User: The target is cysteine-rich CPCC from Bacillales, possibly a single domain of it.

Target sequence: MICCGTNELRVEADIGADPIWCNSCLMNLNLEDIAISKSLKQEMMDWVQQYGGWIDWKNEGQWVPNGLELERLHNEHGERLTEKVKQELGPKYKVVFSKSAYGWTP

Starting minibinder sequence: NARYLSGMRPLRKIRMLIGNKAVEFDLYLVGDTFAVVAYLVDKNGDVDESTGEEAYLDTIDEVKTYIRRFKDERQNQ

Predicted starting complex, target first:
């Protein structure tokens, strides 16, 4: 069951969060509650584990070397995973991808 | 002390549904150490500052692991 009585989901990475959110209220959801295959769930968890690897967290607002390219590749991978989620959930769900572009902006 | 940290600007705020409860994790950098505080969120969307649980961690990977474990330990309660 999606919160807010909506079937609109958002695929987005954040620190320690499952990569699935309610697109209405932006609450982080439990991926185990989403009716997609175990293998896709594992792919998404592996993907989200990489989040923030392009950010120098102890030097706020700075990239690690090659950080822009690392974030771009992560976002491209996220788009592919989002298409798989759309395929598995079917047309009753609206699934959107939210790019990471804000990870080092204050 | 969570009350001290709540007066600082966090690096990140993340709201999760854990079991039937809304929890907000606030991430701070205190010197060279990360501080993560988990709060219960009330029905009005406000954090209950009295519920803050603190953890201090050296790396962002440890932060990710802490948040994941916090959720896993509680989501079936």
């Amino acid at each position: 069951m999606i919160c807010c009585g909506t079937n609109e989901l958002r695929v987005e990475a954040d620190i320690g969060a499952d990569p699935i959110w309610c697109n209405s209220c932006l609450m982080n959801l439990n991926l185990e509650d989403i009716a997609i295959s175990k293998s896709l769930k594992q792919e998404m968890m592996d993907w989200v584990q990489q989040y923030g690897g392009w950010i120098d967290w102890k030097n706020e607002g700075q990239w690690v070397p090659n950080g822009l390219e690392l974030e771009r590749l992560h976002n491209e991978h996220g788009e592919r995973l989002t298409e798989k989620v759309k395929q598995e959930l079917g047309p009753k769900y609206k699934v959107v991808f939210s790019k990471s572009a804000y990870g080092w902006t204050p | 002390n969570a009350r001290y940290l709540s007066g600082m600007r966090p690096l990140r705020k993340i709201r999760m549904l854990i079991g039937n409860k809304a929890v907000e994790f606030d991430l701070y950098l205190v010197g060279d150490t990360f501080a993560v505080v988990a709060y219960l969120v009330d029905k009005n969307g406000d954090v209950d500052e009295s519920t803050g649980e603190e953890a201090y961690l050296d790396t962002i990977d440890e932060v990710k692991t802490y948040i994941r474990r916090f959720k896993d330990e509680r989501q079936n309660q």

Reply: All structures and binding changes here come from computational predictions, not measurements.

User: True or false: changing the binder's leucine 11 to glutamate and isoleucine 67 to tryptophan would boost its affinity.

Reply: False; predicted affinity drops sharply. Position 11 loses its faint contact with target Trp57 and Glu60, and binder Asp32 loses its salt bridge to target Lys58. On helix 2, the new Trp67 still lies against target Ile15 and Gly16, though it may be too bulky there. The starting sequence remains the working design.

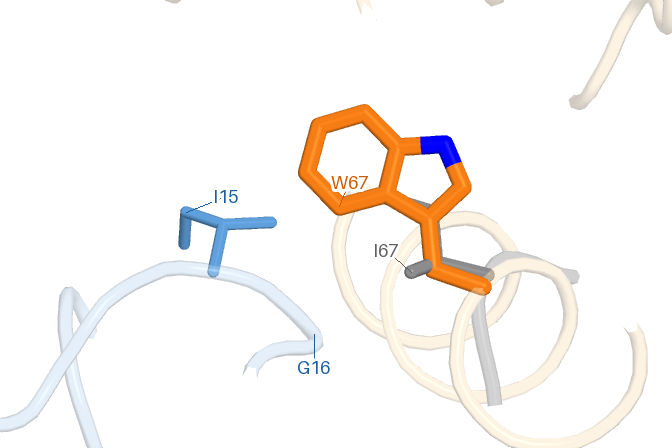
Isoleucine 67 to tryptophan beside target Ile15 and Gly16, with the old side chain gray, the new one orange and target residues blue. Dashes in these pictures mark polar contacts in a single prediction; only those that persist from model to model count as bonds in the text.

User: Does changing methionine 16 to asparagine and isoleucine 60 to tyrosine reduce affinity?

Reply: Yes, modelled affinity decreases. On strand 1, binder Met16 touches target Ala17 and Asn28, while the shorter, polar asparagine reaches only Asn28. The tyrosine adds contact with target Gly52 and a hydrogen bond to the Tyr51 backbone, but binder Lys64 loses its own bond there.

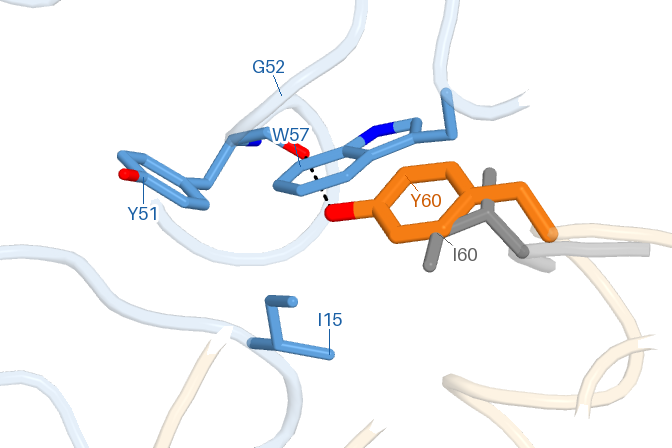
Isoleucine 60 to tyrosine, with target Ile15, Tyr51, Gly52 and Trp57.

User: Is binding preserved with isoleucine 60 to serine, lysine 64 to tyrosine and arginine 68 to phenylalanine?

Reply: No, it's predicted to be greatly reduced. The original helix 2 residues cover target Ile15 and Trp57, hydrogen-bond to the target backbone and pair with its Asp18. The variant cannot be placed reliably, so its contacts are unknown.

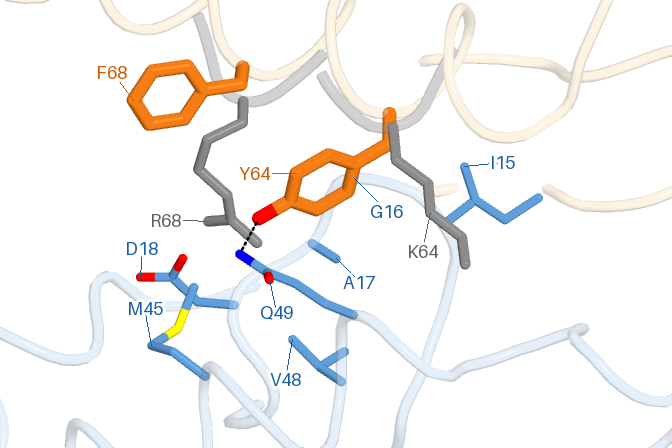
Lysine 64 to tyrosine and arginine 68 to phenylalanine, near target Ile15, Asp18 and Gln49.

User: True or false: arginine 12 to glutamine, isoleucine 14 to valine and isoleucine 60 to tyrosine would raise affinity.

Reply: False; computed affinity goes down. Glutamine keeps the contact with target Trp57 but lacks arginine's charge for pairing with Asp14, and the smaller valine misses target Trp21. The tyrosine adds contact with target Gly52, yet strand 1 loses its backbone hydrogen bonds to target Asn28.

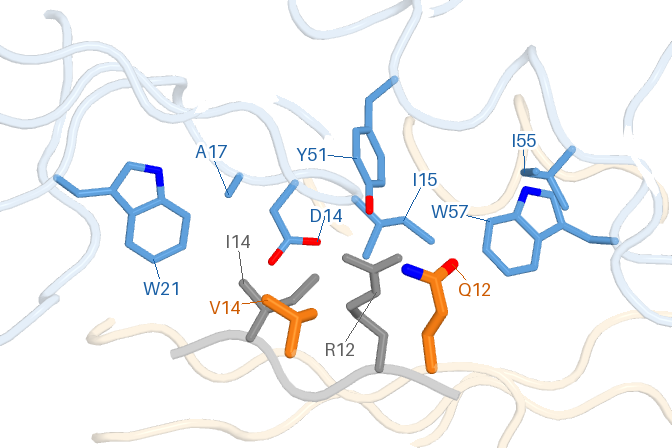
Arginine 12 to glutamine and isoleucine 14 to valine, with target Asp14, Trp21 and Trp57.

User: Do leucine 17 to lysine and glutamine 75 to leucine weaken binding?

Reply: No, predicted affinity increases, and both replacements enter the working design. Like the leucine before it, binder Lys17 rests on target Met27 and bonds backbone to backbone with Asn28. Position 75 still only grazes target Asn30, so the contacts don't explain the gain.

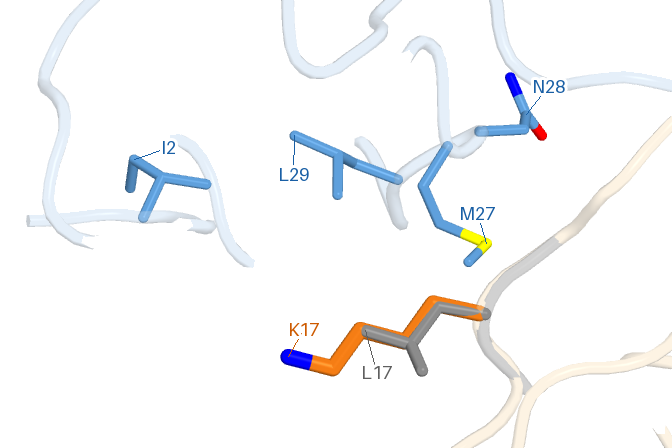
Leucine 17 to lysine, beside target Met27 and Asn28.

User: Is binding preserved when leucine 29, aspartate 32 and aspartate 58 all change to glutamine?

Reply: No, modelled binding is reduced. All three positions still meet target Lys58, and binder Gln29 adds a hydrogen bond to its backbone. Position 32, however, gives up its packing and salt bridge, suggesting that this lysine prefers an acidic partner.

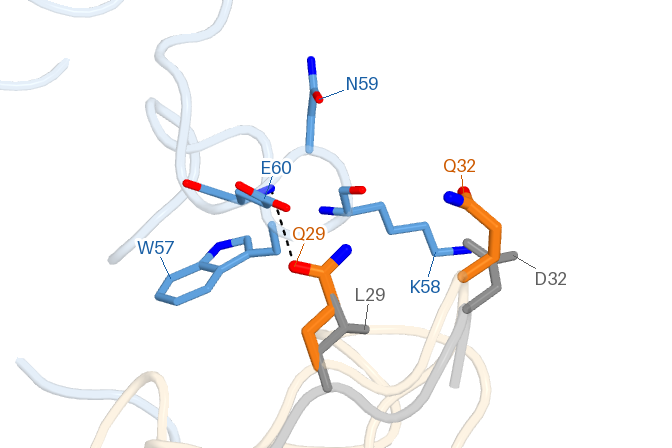
Leucine 29 and aspartate 32 to glutamine, near target Trp57 and Lys58.

User: True or false: alanine 22 to tryptophan and lysine 71 to asparagine would strengthen binding.

Reply: False; expected affinity falls steeply. Despite its size, tryptophan hardly meets target Met27, which alanine sits against. The short, neutral asparagine loses lysine's salt bridge to target Asp18 and its contact with Asn30. Either replacement could be responsible.

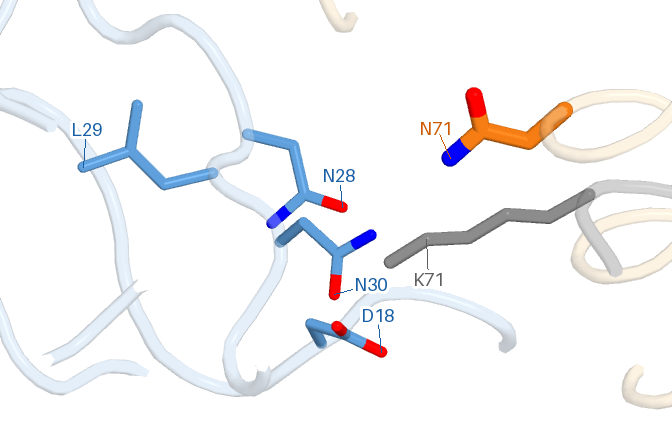
Lysine 71 to asparagine, with target Asp18, Asn28 and Asn30.

User: Do lysine 64 to valine and isoleucine 67 to aspartate lower affinity?

Reply: Yes, the predicted loss is large. Valine touches target Gly16 but cannot make lysine's hydrogen bonds to the Gln49 and Tyr51 backbones. Aspartate only skims target Ile15 and Gly16, probably because a charge suits that nonpolar patch poorly. Binder Arg12 also loses its salt bridge.

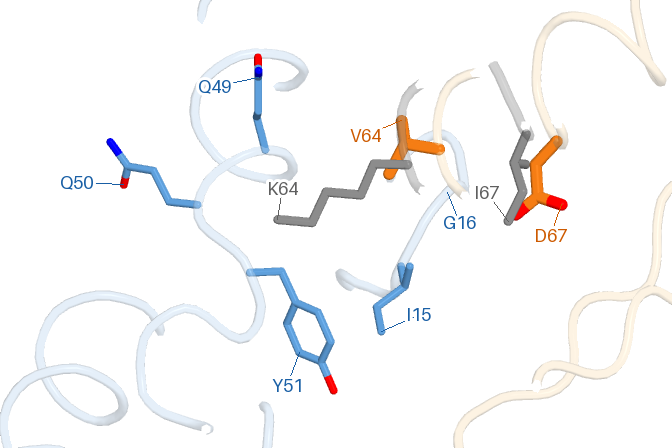
Lysine 64 to valine and isoleucine 67 to aspartate, near target Ile15, Gly16 and Tyr51.

User: Is binding preserved with alanine 2 to leucine, glycine 7 to leucine and glutamate 24 to arginine?

Reply: Preserved and improved, in the prediction, so the working design takes all three. None contacts the target steadily, so the effect may be indirect, perhaps through leucines stabilizing helix 1. Binder Arg15 gains a hydrogen bond to the target's Cys25 backbone and contact with Met27, while binder Arg12 loses its bond to target Tyr51.

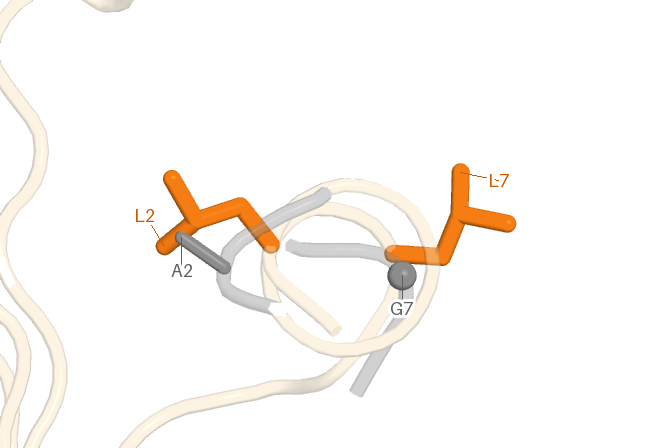
Alanine 2 and glycine 7 to leucine, with no target residue close enough to show.

User: True or false: methionine 16 to glycine and isoleucine 60 to leucine would boost affinity.

Reply: False; computed affinity is far lower. Leucine keeps the contacts with target Ile15 and Trp57, but glycine, lacking a side chain, loses those with Ala17 and Asn28. It may also loosen strand 1, where binder Ile14 leaves target Asp14 and Trp21.

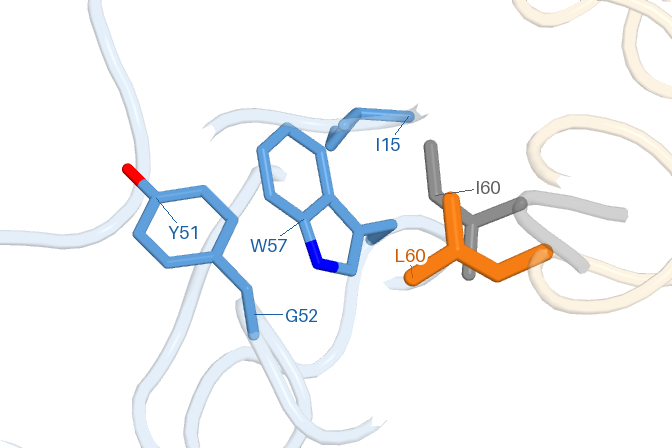
Isoleucine 60 to leucine, beside target Ile15 and Trp57.

User: Do leucine 11 to glycine, methionine 16 to isoleucine and lysine 17 to tyrosine reduce affinity?

Reply: Yes, modelled affinity decreases greatly. The binder shifts, and its Gly11 brushes the target's C-terminal end. The isoleucine scarcely reaches target Asn28, and the tyrosine keeps target Met27 but loses the backbone bond to Asn28, suggesting disturbed strand pairing.

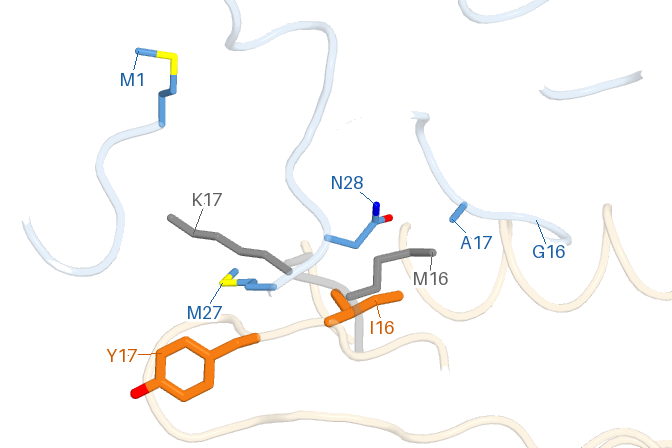
Methionine 16 to isoleucine and lysine 17 to tyrosine, with target Ala17, Met27 and Asn28.

User: Does binding hold up with arginine 15 to alanine and leucine 75 to valine?

Reply: No, it's predicted to be much weaker. Alanine loses arginine's contacts with target Cys25, Met27 and Asn28, and merely brushes Trp21. Position 75 stays marginal beside target Asn30, so losing the arginine is the likelier cause.

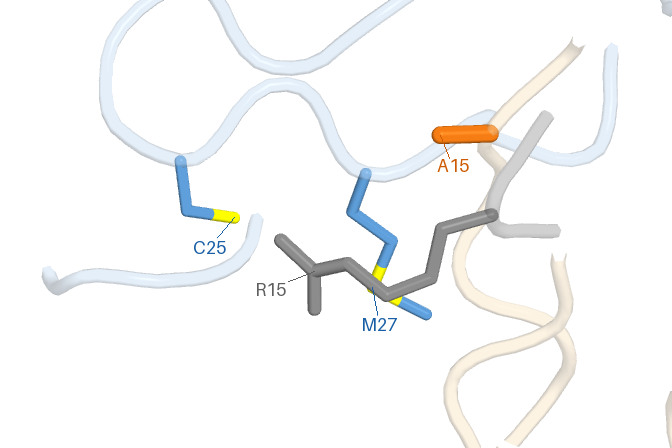
Arginine 15 to alanine, beside target Cys25 and Met27.

User: True or false: leucine 29 to glutamate, lysine 64 to glutamine and arginine 68 to glutamine would improve binding.

Reply: False; expected affinity plunges. No dependable bound arrangement emerges, so only the old contacts offer clues. This round removes a nonpolar neighbor of target Lys58, a lysine lying on target Ile15 and a positive partner for target Asp18.

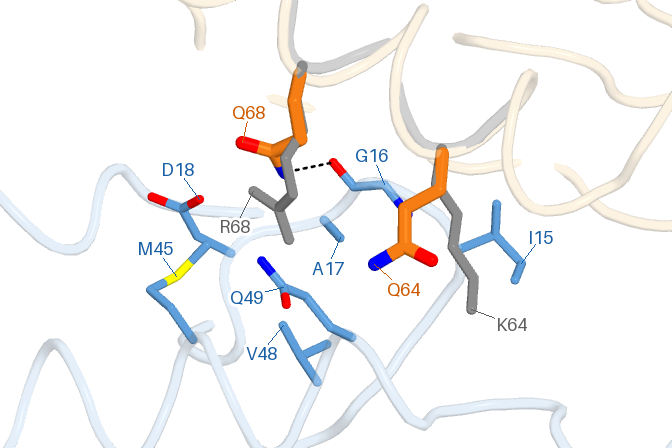
Lysine 64 and arginine 68 to glutamine, near target Ile15, Asp18 and Gln49.

User: Do arginine 9 to lysine, arginine 12 to glycine and methionine 16 to glycine cost affinity?

Reply: Yes, predicted affinity falls a long way. Binder Lys9 gains a salt bridge to target Glu60, but position 12 lets go of target Asp14 and Trp57, and position 16 retains only glancing contacts. Stripping two side chains from strand 1 probably outweighs the new pairing.

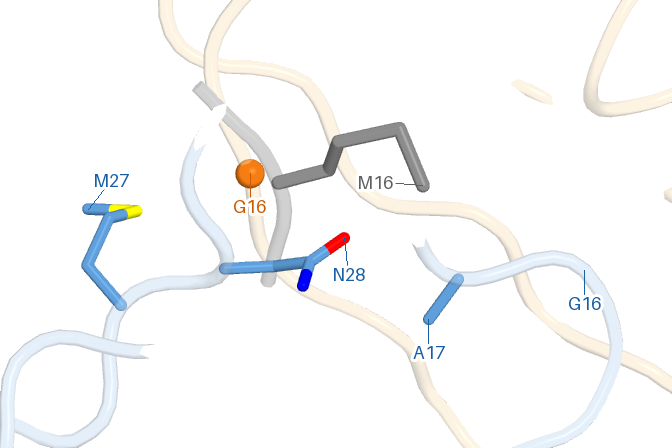
Methionine 16 to glycine, with target Ala17, Met27 and Asn28.

User: Is binding preserved with arginine 9 to leucine and isoleucine 60 to methionine?

Reply: No, computed binding is reduced. Position 9 makes no lasting contact, and methionine still covers target Ile15 and Trp57. Binder Ile14 loses target Trp21, and binder Arg15 loses target Cys25 and Met27, so the binder may sit differently.

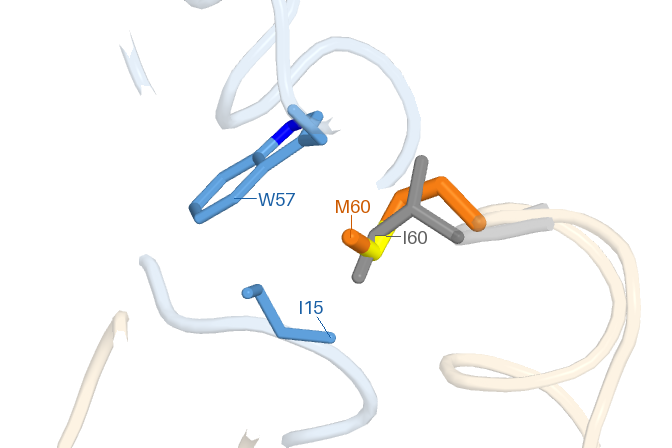
Isoleucine 60 to methionine, beside target Ile15 and Trp57.

User: True or false: arginine 12 to valine and lysine 64 to tyrosine would raise affinity.

Reply: False; modelled affinity goes down. Valine keeps target Trp57 but cannot pair with Asp14. Tyrosine spreads over target Ile15, Gly16, Val48 and Gln49 without lysine's hydrogen bonds, and that wider packing apparently fails to compensate.

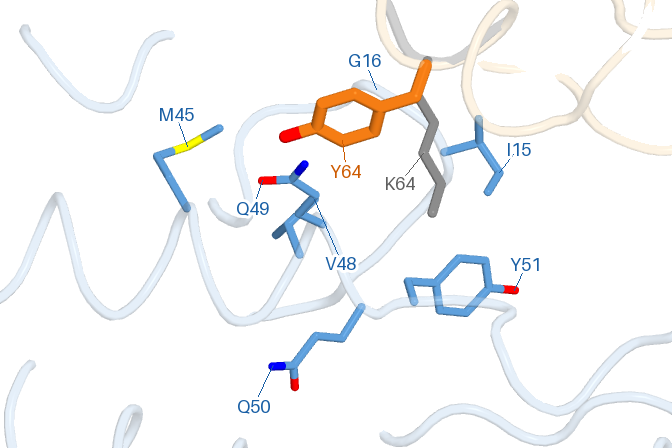
Lysine 64 to tyrosine, with target Ile15, Gly16, Val48 and Gln49.

User: Do arginine 9 to isoleucine and lysine 64 to serine reduce affinity?

Reply: No, predicted affinity holds about steady, and the working design stays as it is. Position 9 remains unengaged. Serine trades lysine's contacts for a hydrogen bond to the target's Gly16 backbone, and binder Arg12 regains target Tyr51. Binder Lys64 thus seems replaceable, and earlier losses may reflect the particular substitutes or their accompanying replacements.

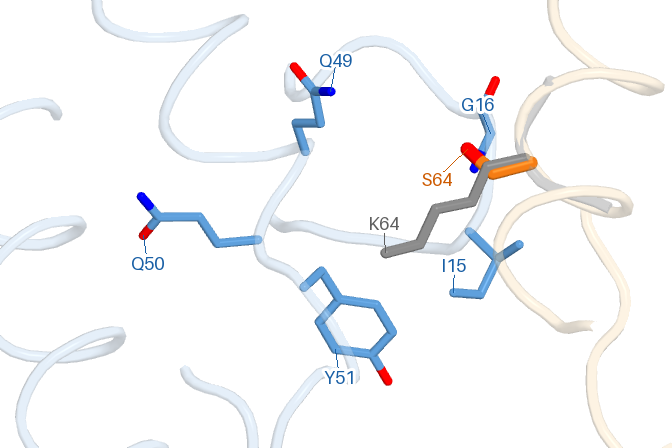
Lysine 64 to serine, near target Gly16, Gln49 and Tyr51.

User: Is binding preserved with leucine 29 to valine and lysine 71 to methionine?

Reply: No, expected binding is greatly reduced. Valine still touches target Lys58, but the uncharged methionine loses Asp18 and Asn30, and several strand 1 contacts disappear. Together with the round that put asparagine at 71, this suggests that a positive charge matters there.

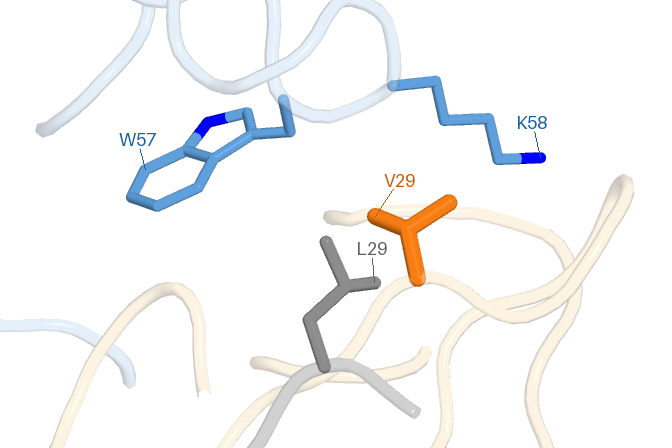
Leucine 29 to valine, beside target Trp57 and Lys58.

User: Which design comes out best overall?

Reply: It is the working design carrying leucine 17 to lysine, glutamine 75 to leucine, alanine 2 to leucine, glycine 7 to leucine and glutamate 24 to arginine. It is predicted to bind far better than the start, with a confidently modelled interface.

Final sequence: NLRYLSLMRPLRKIRMKIGNKAVRFDLYLVGDTFAVVAYLVDKNGDVDESTGEEAYLDTIDEVKTYIRRFKDERLNQ

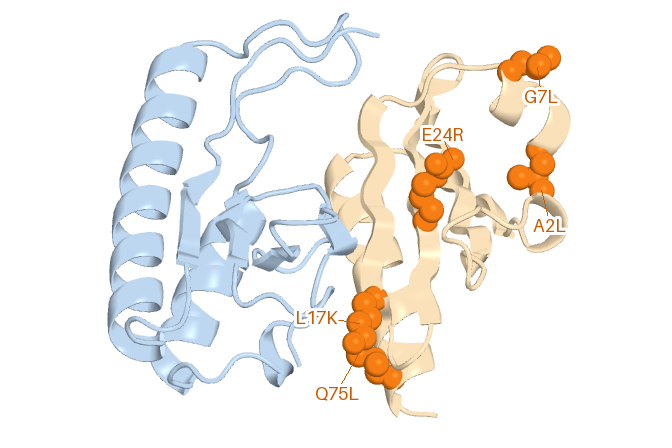
The whole final complex, with the target pale blue, the binder pale orange and side chains that differ from the start as orange spheres.

User: What does this target want from a binder?

Reply: The predictions favor a strand whose backbone pairs with target Asn28 through binder Arg15 and Lys17. Along it, they favor arginine at 12 for target Asp14 and Trp57, isoleucine at 14 for target Trp21, and methionine at 16 for target Ala17 and Asn28.

On helix 2, they favor isoleucines at 60 and 67 around target Ile15, with positive side chains at 68 and 71 for target Asp18. Position 64 appears to accept serine as well as lysine. The target's Trp57 and Lys58 region suits the binder's nonpolar Leu29 and Phe34 and acidic Asp32, while a small alanine at 22 fits against target Met27.

The predictions disfavor glycines in strand 1, neutralized salt bridges, tryptophan at 22 or 67, and an acid beside target Ile15. Since every round combines replacements, these preferences are inferences. Both predicted gains leave the central contacts largely in place and come with changes mostly outside them.